# Shaping a minibinder against Stage III sporulation protein AH

Our target was Stage III sporulation protein AH from Bacillota, or possibly one domain of it. The site spanned helices, strands and loops, and it mixed many acidic side chains with patches of hydrophobic surface.

Here is the target sequence: MLTIMENVKNKRYKKLIDLLYVNCNIFAFVEDRQLMEIEDERLAYIDFLIEPIKEHFIERKIQQEWETTYLPEDTAYVYYFNLNNATRQFLKECSNSLFDWRSPELPEDLMFYKNGKCLLAGCSHEEFFLVDENIWESFLLKNRRG

We began with this three-helix, 67-residue minibinder: METMEEIYEKIRELTRIILEGEEGFDYSELAKELVELYKELYEEHGEFRISYLFLEVLEKAKEKAQQ

Folding the sequences together gives this model.
């Protein structure tokens, strides 16, 4: 995978989401417990945020690690969803950029999967993402043709 | 006291310098500075998380320090 240290914003963000929708069938995001003042209130906020796509929710796991990050002394909630037309629209409506997916306004660190393989993983607070080389090449081609 | 965002800005700048790998930097010292910034996140803001980019950058700095 490539490491990209540049945000993807506005029209480019929406094009990236569309490209990921074509190539992936699952997305996820992260709620790091270290960033929560009151856990029950934060989880209720997340439940409110995802209400429009709750029927596409797969599972929530408690983990010390995700694609970009390891927690030595705590855990995070990782939320997994089917990636489909409805959730693609949700991802476009919640944000105008890849790195805007960070606490407190949003969950953190979008991740996209095809059959268990990660094709893109954001680390918003450090402003980098990992991306499959073929996905990134396709994205650059789409931006050339405007 | 620096905000979390101010500390992350410094982390990103050090990360960029180390990954570029230009001659003339003390990479052993840059690695120490990077570790100290993550320690500050933990001590001042209670945030202890390790990105895989950080691990890659530390390894790069160690390699450059041996050149």
């Amino acid at each position: 995978m490539l490491t990209i240290m540049e945000n993807v914003k506005n029209k480019r963000y929406k094009k990236l989401i569309d490209l990921l929708y074509v190539n992936c069938n699952i997305f996820a995001f992260v709620e790091d417990r270290q960033l929560m003042e009151i856990e029950d209130e934060r989880l209720a906020y997340i439940d409110f945020l995802i209400e429009p796509i709750k029927e596409h929710f797969i599972e929530r796991k408690i983990q010390q690690e995700w694609e970009t990050t390891y927690l030595p002394e705590d855990t995070a909630y990782v939320y997994y969803f089917n990636l489909n037309n409805a959730t693609r629209q949700f991802l476009k409506e919640c944000s105008n950029s890849l790195f805007d997916w960070r606490s407190p306004e949003l969950p953190e660190d979008l991740m996209f999967y095809k059959n268990g393989k990660c094709l893109l993983a954001g680390c918003s607070h450090e402003e980098f993402f990992l991306v499959d080389e073929n996905i990134w090449e396709s994205f650059l081609l789409k931006n050339r043709r405007g | 006291m620096e905000t979390m965002e101010e500390i992350y800005e410094k982390i990103r700048e050090l990360t960029r310098i180390i990954l570029e790998g230009e001659e003339g930097f003390d990479y052993s010292e840059l690695a120490k500075e990077l570790v100290e910034l993550y320690k500050e996140l933990y001590e001042e803001h209670g945030e202890f998380r390790i990105s895989y980019l950080f691990l890659e950058v530390l390894e790069k700095a160690k390699e450059k320090a041996q050149q």

The binder's first helix lay against target H125, E126 and E127, and its second reached target E126 and E73. The loop leading into its third helix followed the target from T68 to E73 and also met target D32 and Q34.

All structures were computed, and each swap's effect was inferred from them rather than measured. Each candidate was built on the best design so far, the working design, and compared with it.

## 1. E5D/I50L

This pair had no appreciable effect on predicted binding. The shorter D5 in helix 1 lost the salt bridge to target R102 and only grazed it. In the loop, L50 did what isoleucine had done, pairing its backbone with target Y70 and resting against P72. We kept the starting design.

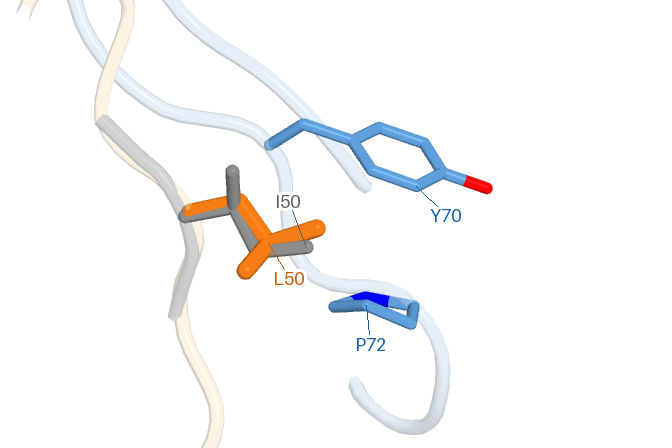
I50L beside target Y70 and P72, with the old side chain in gray, the new one in orange and target residues in blue. In every panel, a dashed line is a polar contact in that particular model; only those that persist from model to model count as bonds in the text.

## 2. T15Q

In the T15Q variant, predicted recognition of the target improved. Threonine in helix 1 had only brushed target M5, whereas glutamine hydrogen-bonded to target E126. Its longer reach may explain the gain, although binder R49 also rearranged, trading salt bridges with target D32 and E108 for one with D109. This became the working design.

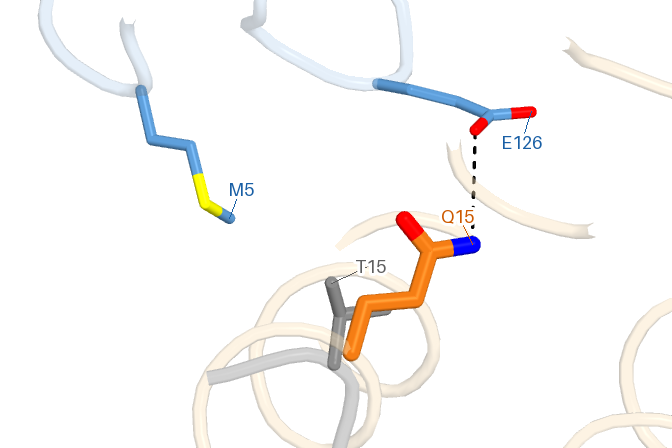
T15Q with target M5 and E126.

## 3. M4W/I50L/L53V

With these swaps, the binder was predicted to hold the target far less firmly. No reliable bound arrangement emerged, so we had no new contacts to read. Previously, binder M4 had leaned on target L35, and binder L53 on target F128. Tryptophan may have crowded the first patch, or valine fallen short of the second, but neither was tested alone. We kept none of the three.

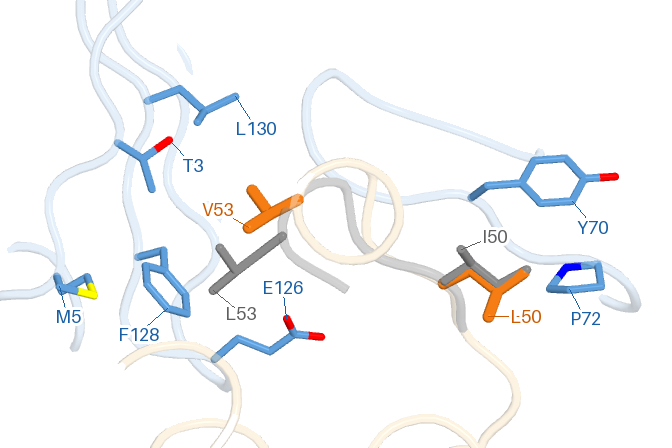
I50L and L53V near target M5, Y70, P72 and F128.

## 4. Q15K/K32E/Y52K

This combination was strongly unfavorable for predicted binding, and was dropped. Binder K15 replaced the hydrogen bond to target E126 with a salt bridge, while binder position 32 stayed out of steady contact. In helix 3, K52 kept the backbone bond to target T68 but lost tyrosine's contact with L130. Helix 1 also lost contacts with target L35 and M5, so the new charge pair may have come at the expense of fit.

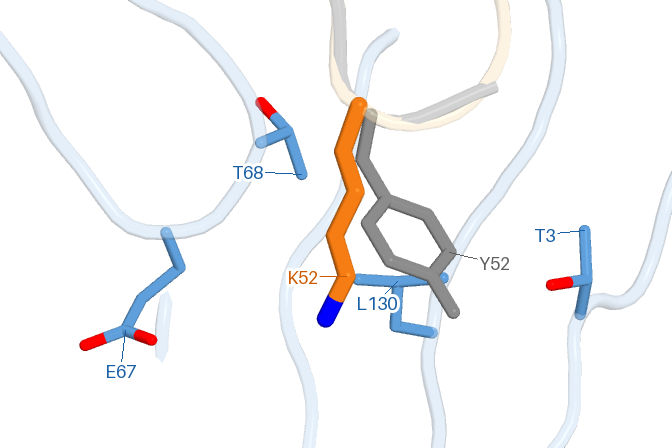
Y52K among target T3, E67, T68 and L130.

## 5. E2K/Y52P

In this variant, modelled recognition was about equal to the working design's, which we retained. Binder position 2 made no lasting contact either way. Proline, lacking an amide hydrogen, gave up the backbone bond to target T68 and nestled against T68 and F128. Binder Q15 also lost its bond to target E126. Either the new packing compensated, or neither bond was essential.

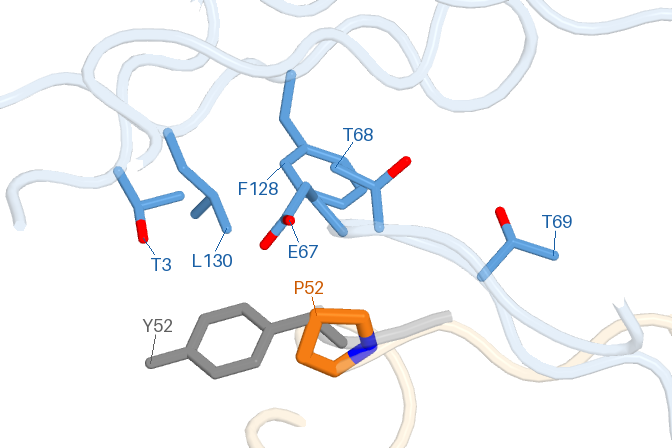
Y52P near target T68, F128 and L130.

## 6. Y52A/E56L

With these helix 3 swaps, the binder was expected to hold the target more firmly. A52 preserved the backbone bond and packing with target T68, though it no longer reached L130. L56, like the glutamate before it, only skimmed target T3. The contacts did not explain the gain, although shedding a negative charge near an acidic site might have helped. Both swaps went forward.

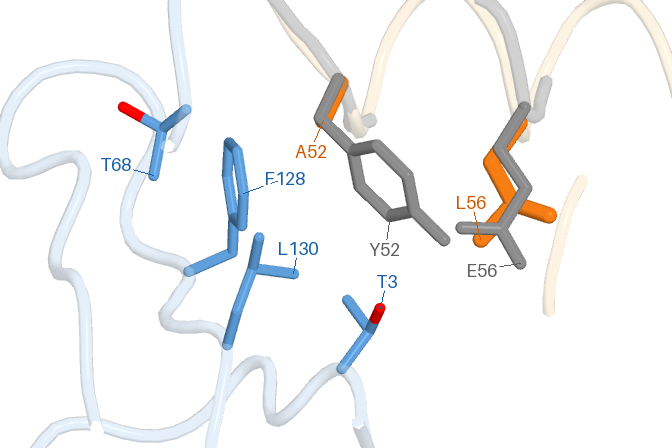
Y52A and E56L with target T3, T68, F128 and L130.

## 7. M4Y/Y38K/E47W

The prediction for this trio was unfavorable. Binder position 4 shifted from target L35 to H125. In helix 2, K38 formed a salt bridge with target E126, where tyrosine had both packed and hydrogen-bonded. In the loop, W47 exchanged a hydrogen bond to target Q34 for one to D32 and spread across Q34, L35 and H125. Binder A52 lost its packing against target T68, but no clear culprit emerged. The working design stood.

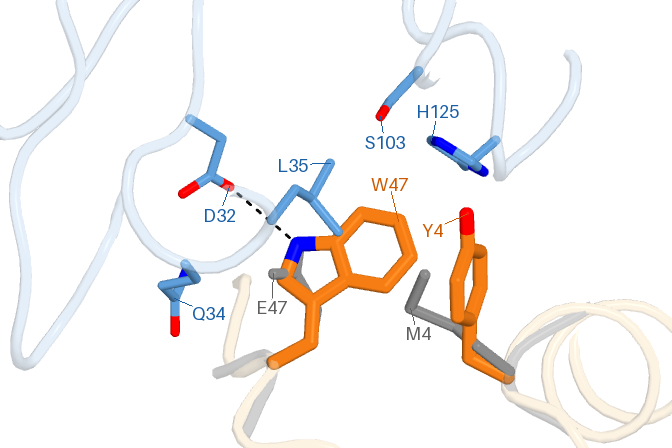
E47W and M4Y near target D32, Q34, L35 and H125.

## 8. Y8W/L56W

In the double tryptophan variant, computed recognition was poorer than in the working design. W8 in helix 1 covered target H125 and E126, just as tyrosine had. W56 made fuller contact with target T3, while binder A52 lost its packing against target T68. The added bulk may have nudged helix 3, though we could not separate the swaps. The pair was set aside.

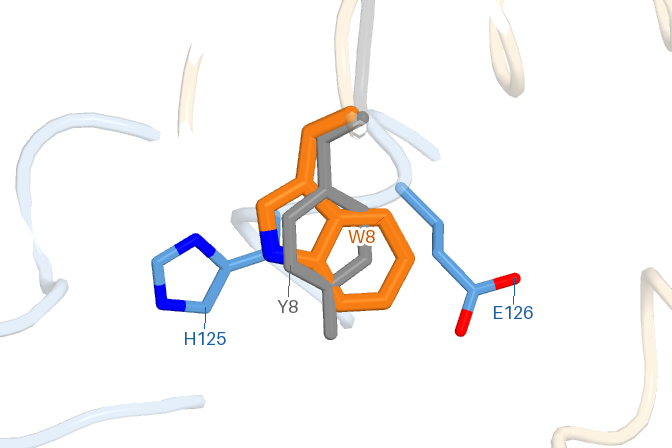
Y8W beside target H125 and E126.

## 9. R16Y/E47A

With R16Y/E47A, the binder was predicted to hold on about as firmly. Y16 in helix 1 settled against target M5, which arginine had scarcely reached. A47 removed a negative charge near target D32 but surrendered the hydrogen bond to Q34, and binder R49 regained its salt bridge to target E108. Gains and losses may have cancelled, and neither swap was kept.

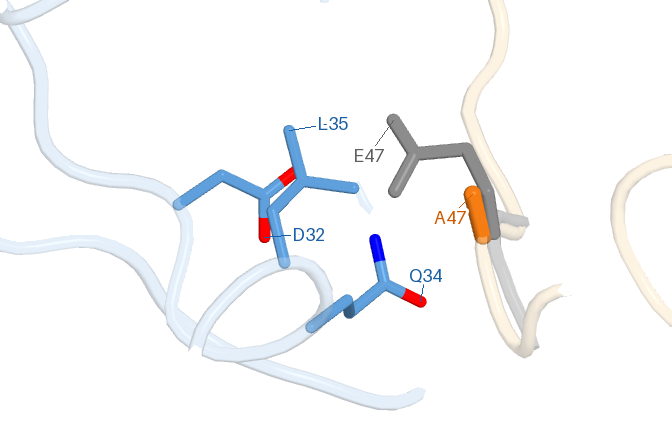
E47A with target D32, Q34 and L35.

## 10. E5K

This single swap was highly unfavorable for predicted binding. Glutamate had formed a salt bridge with target R102, whereas lysine found no stable partner. Binder M4 also left target L35, and binder R12 lost its bond to the backbone of target H125. Since aspartate had been tolerated without the bridge in candidate 1, the likelier problem was a positive charge facing R102 and unsettling helix 1. We kept E5.

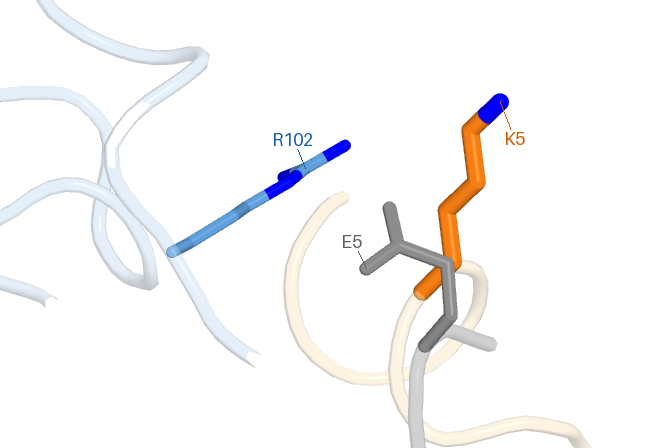
E5K opposite target R102.

## 11. Y8W/Y38R/E47I

In this variant, predicted recognition improved over the working design. Binder W8 preserved the contacts with target H125 and E126, and R38 replaced tyrosine's hydrogen bond to E126 with a salt bridge. I47 lost the hydrogen bond to target Q34 but lay against Q34 and L35, with no charge to repel D32. Binder R49 picked up target L71 and E108.

The chemistry looked complementary, yet W8 and a positive charge at 38 had each appeared in poorer candidates, so no single swap earned the credit. All three went forward.

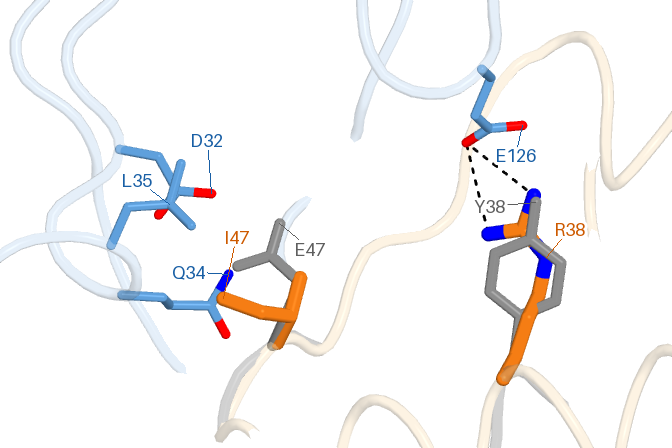
E47I and Y38R with target D32, Q34, L35 and E126.

## 12. E5D/Q15K/F48V

With these swaps, the binder's modelled hold was much weaker. D5 lost target R102, K15 turned the hydrogen bond with target E126 into a salt bridge, and V48 kept target Q34 and P72 but lost E73. Binder Y42 also lost its bond to E73. As in candidate 4, Q15K coincided with binder R16 losing a bond to the backbone of target M5, which made lysine a suspect without proving the case. We discarded this candidate.

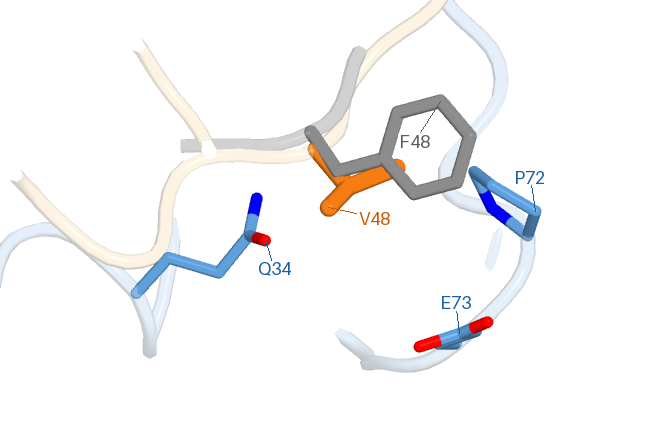
F48V near target Q34, P72 and E73.

## 13. W8N/I47M

This pair was computed to be unfavorable. M47 met target Q34 and L35 much as isoleucine had, but N8 made only glancing contact with target H125, where tryptophan had covered H125 and E126. Binder L19 also came away from target M5. Losing the broad aromatic face seemed the likelier cause, and the working design stayed.

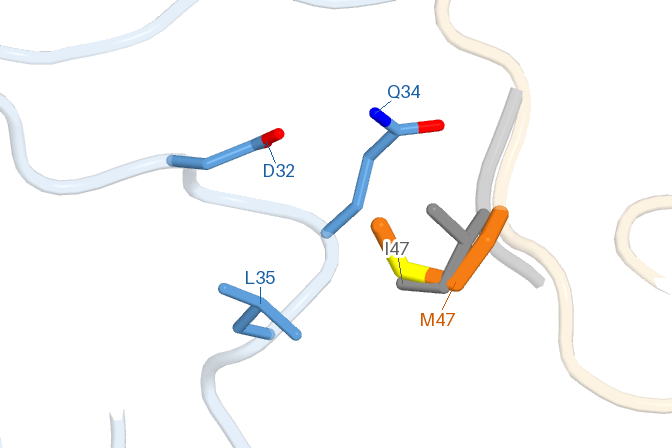
I47M beside target D32, Q34 and L35.

## 14. F48N

In the F48N variant, predicted recognition roughly matched the working design's. Asparagine lost the ring's contact with target E73, but still touched P72 and hydrogen-bonded to Q34 through its own backbone. This loop position apparently did not need an aromatic side chain. With nothing gained, F48 remained.

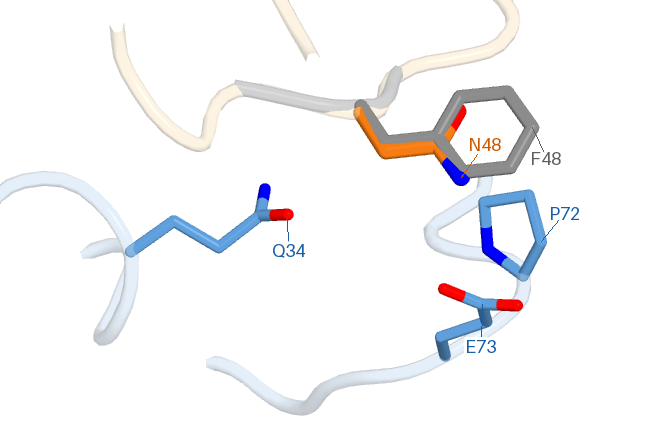
F48N with target Q34, P72 and E73.

## 15. R49D/A52V

With R49D/A52V, the binder was expected to hold the target about as firmly. That was surprising, because D49 abandoned salt bridges to target D32 and E108 and put a negative charge near D32 and E126. V52 kept the backbone bond to target T68 and added packing against T68 and L130. Perhaps that compensated, or perhaps bridges that came and went between candidates were worth little. Neither swap was adopted.

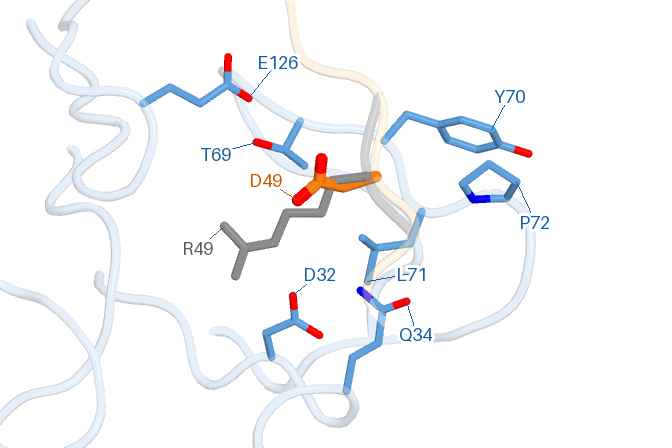
R49D near target D32, T69, L71 and E126.

## 16. Y42H/G46Y

These swaps were strongly unfavorable in the prediction, which could not place the binder reliably. Y42 in helix 2 had hydrogen-bonded to target E73, and loop residue G46 had lightly touched target Q34. Histidine may have been too short, or the loop may have needed glycine's flexibility, but we had no new contacts to judge by. Both were rejected.

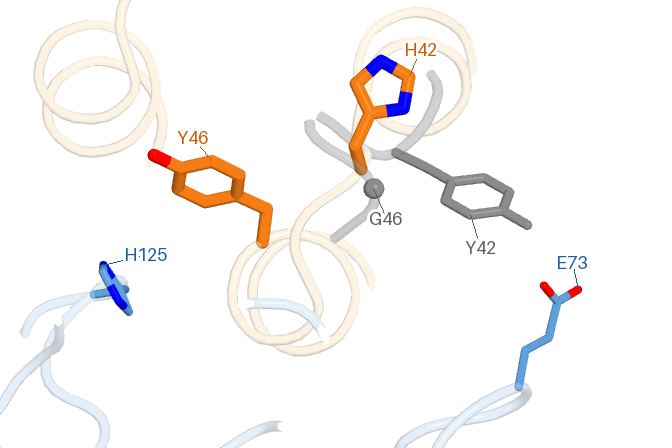
Y42H and G46Y laid onto the working design's pose, with target E73 and H125.

## What this target wanted from a binder

The best design came from candidate 11 and carried Y8W/T15Q/Y38R/E47I/Y52A/E56L. Its interface was confidently modelled, and its predicted binding was far better than at the start.

Here is its sequence: METMEEIWEKIRELQRIILEGEEGFDYSELAKELVELRKELYEEHGIFRISALFLLVLEKAKEKAQQ

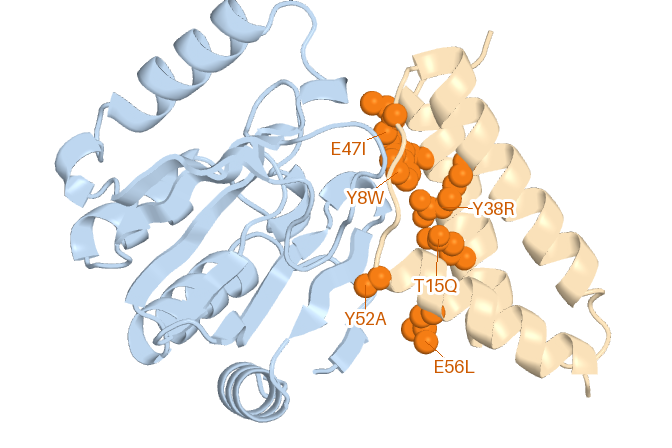
The whole final complex, with the target in pale blue, the binder in pale orange and side chains that differ from the start as orange spheres.

The predictions favored surrounding target H125 and E126 with an aromatic ring at binder position 8, arginines at 12 and 38, and neutral hydrogen-bond donors at 15 and 51. They also favored an acidic residue at binder position 5, opposite target R102. Around that polar center, binder M4 and I47 supplied hydrophobic contacts to target L35, while binder L19 and L53 between them covered target M5 and F128.

Binder positions 48, 50 and 52 bonded through their backbones to target Q34, Y70 and T68, and each tolerated some change of side chain. Alanine at 52 was favored together with leucine at 56.

The clearest thing to avoid was a positive charge at binder position 5. More tentatively, because the swaps came in groups, the predictions argued against lysine at 15, a small polar residue at 8, bulky aromatics at 4 or 56, and disturbing Y42, G46 or L53. An extra salt bridge did not guarantee a gain, and the favored designs paired complementary charge with well-fitted packing.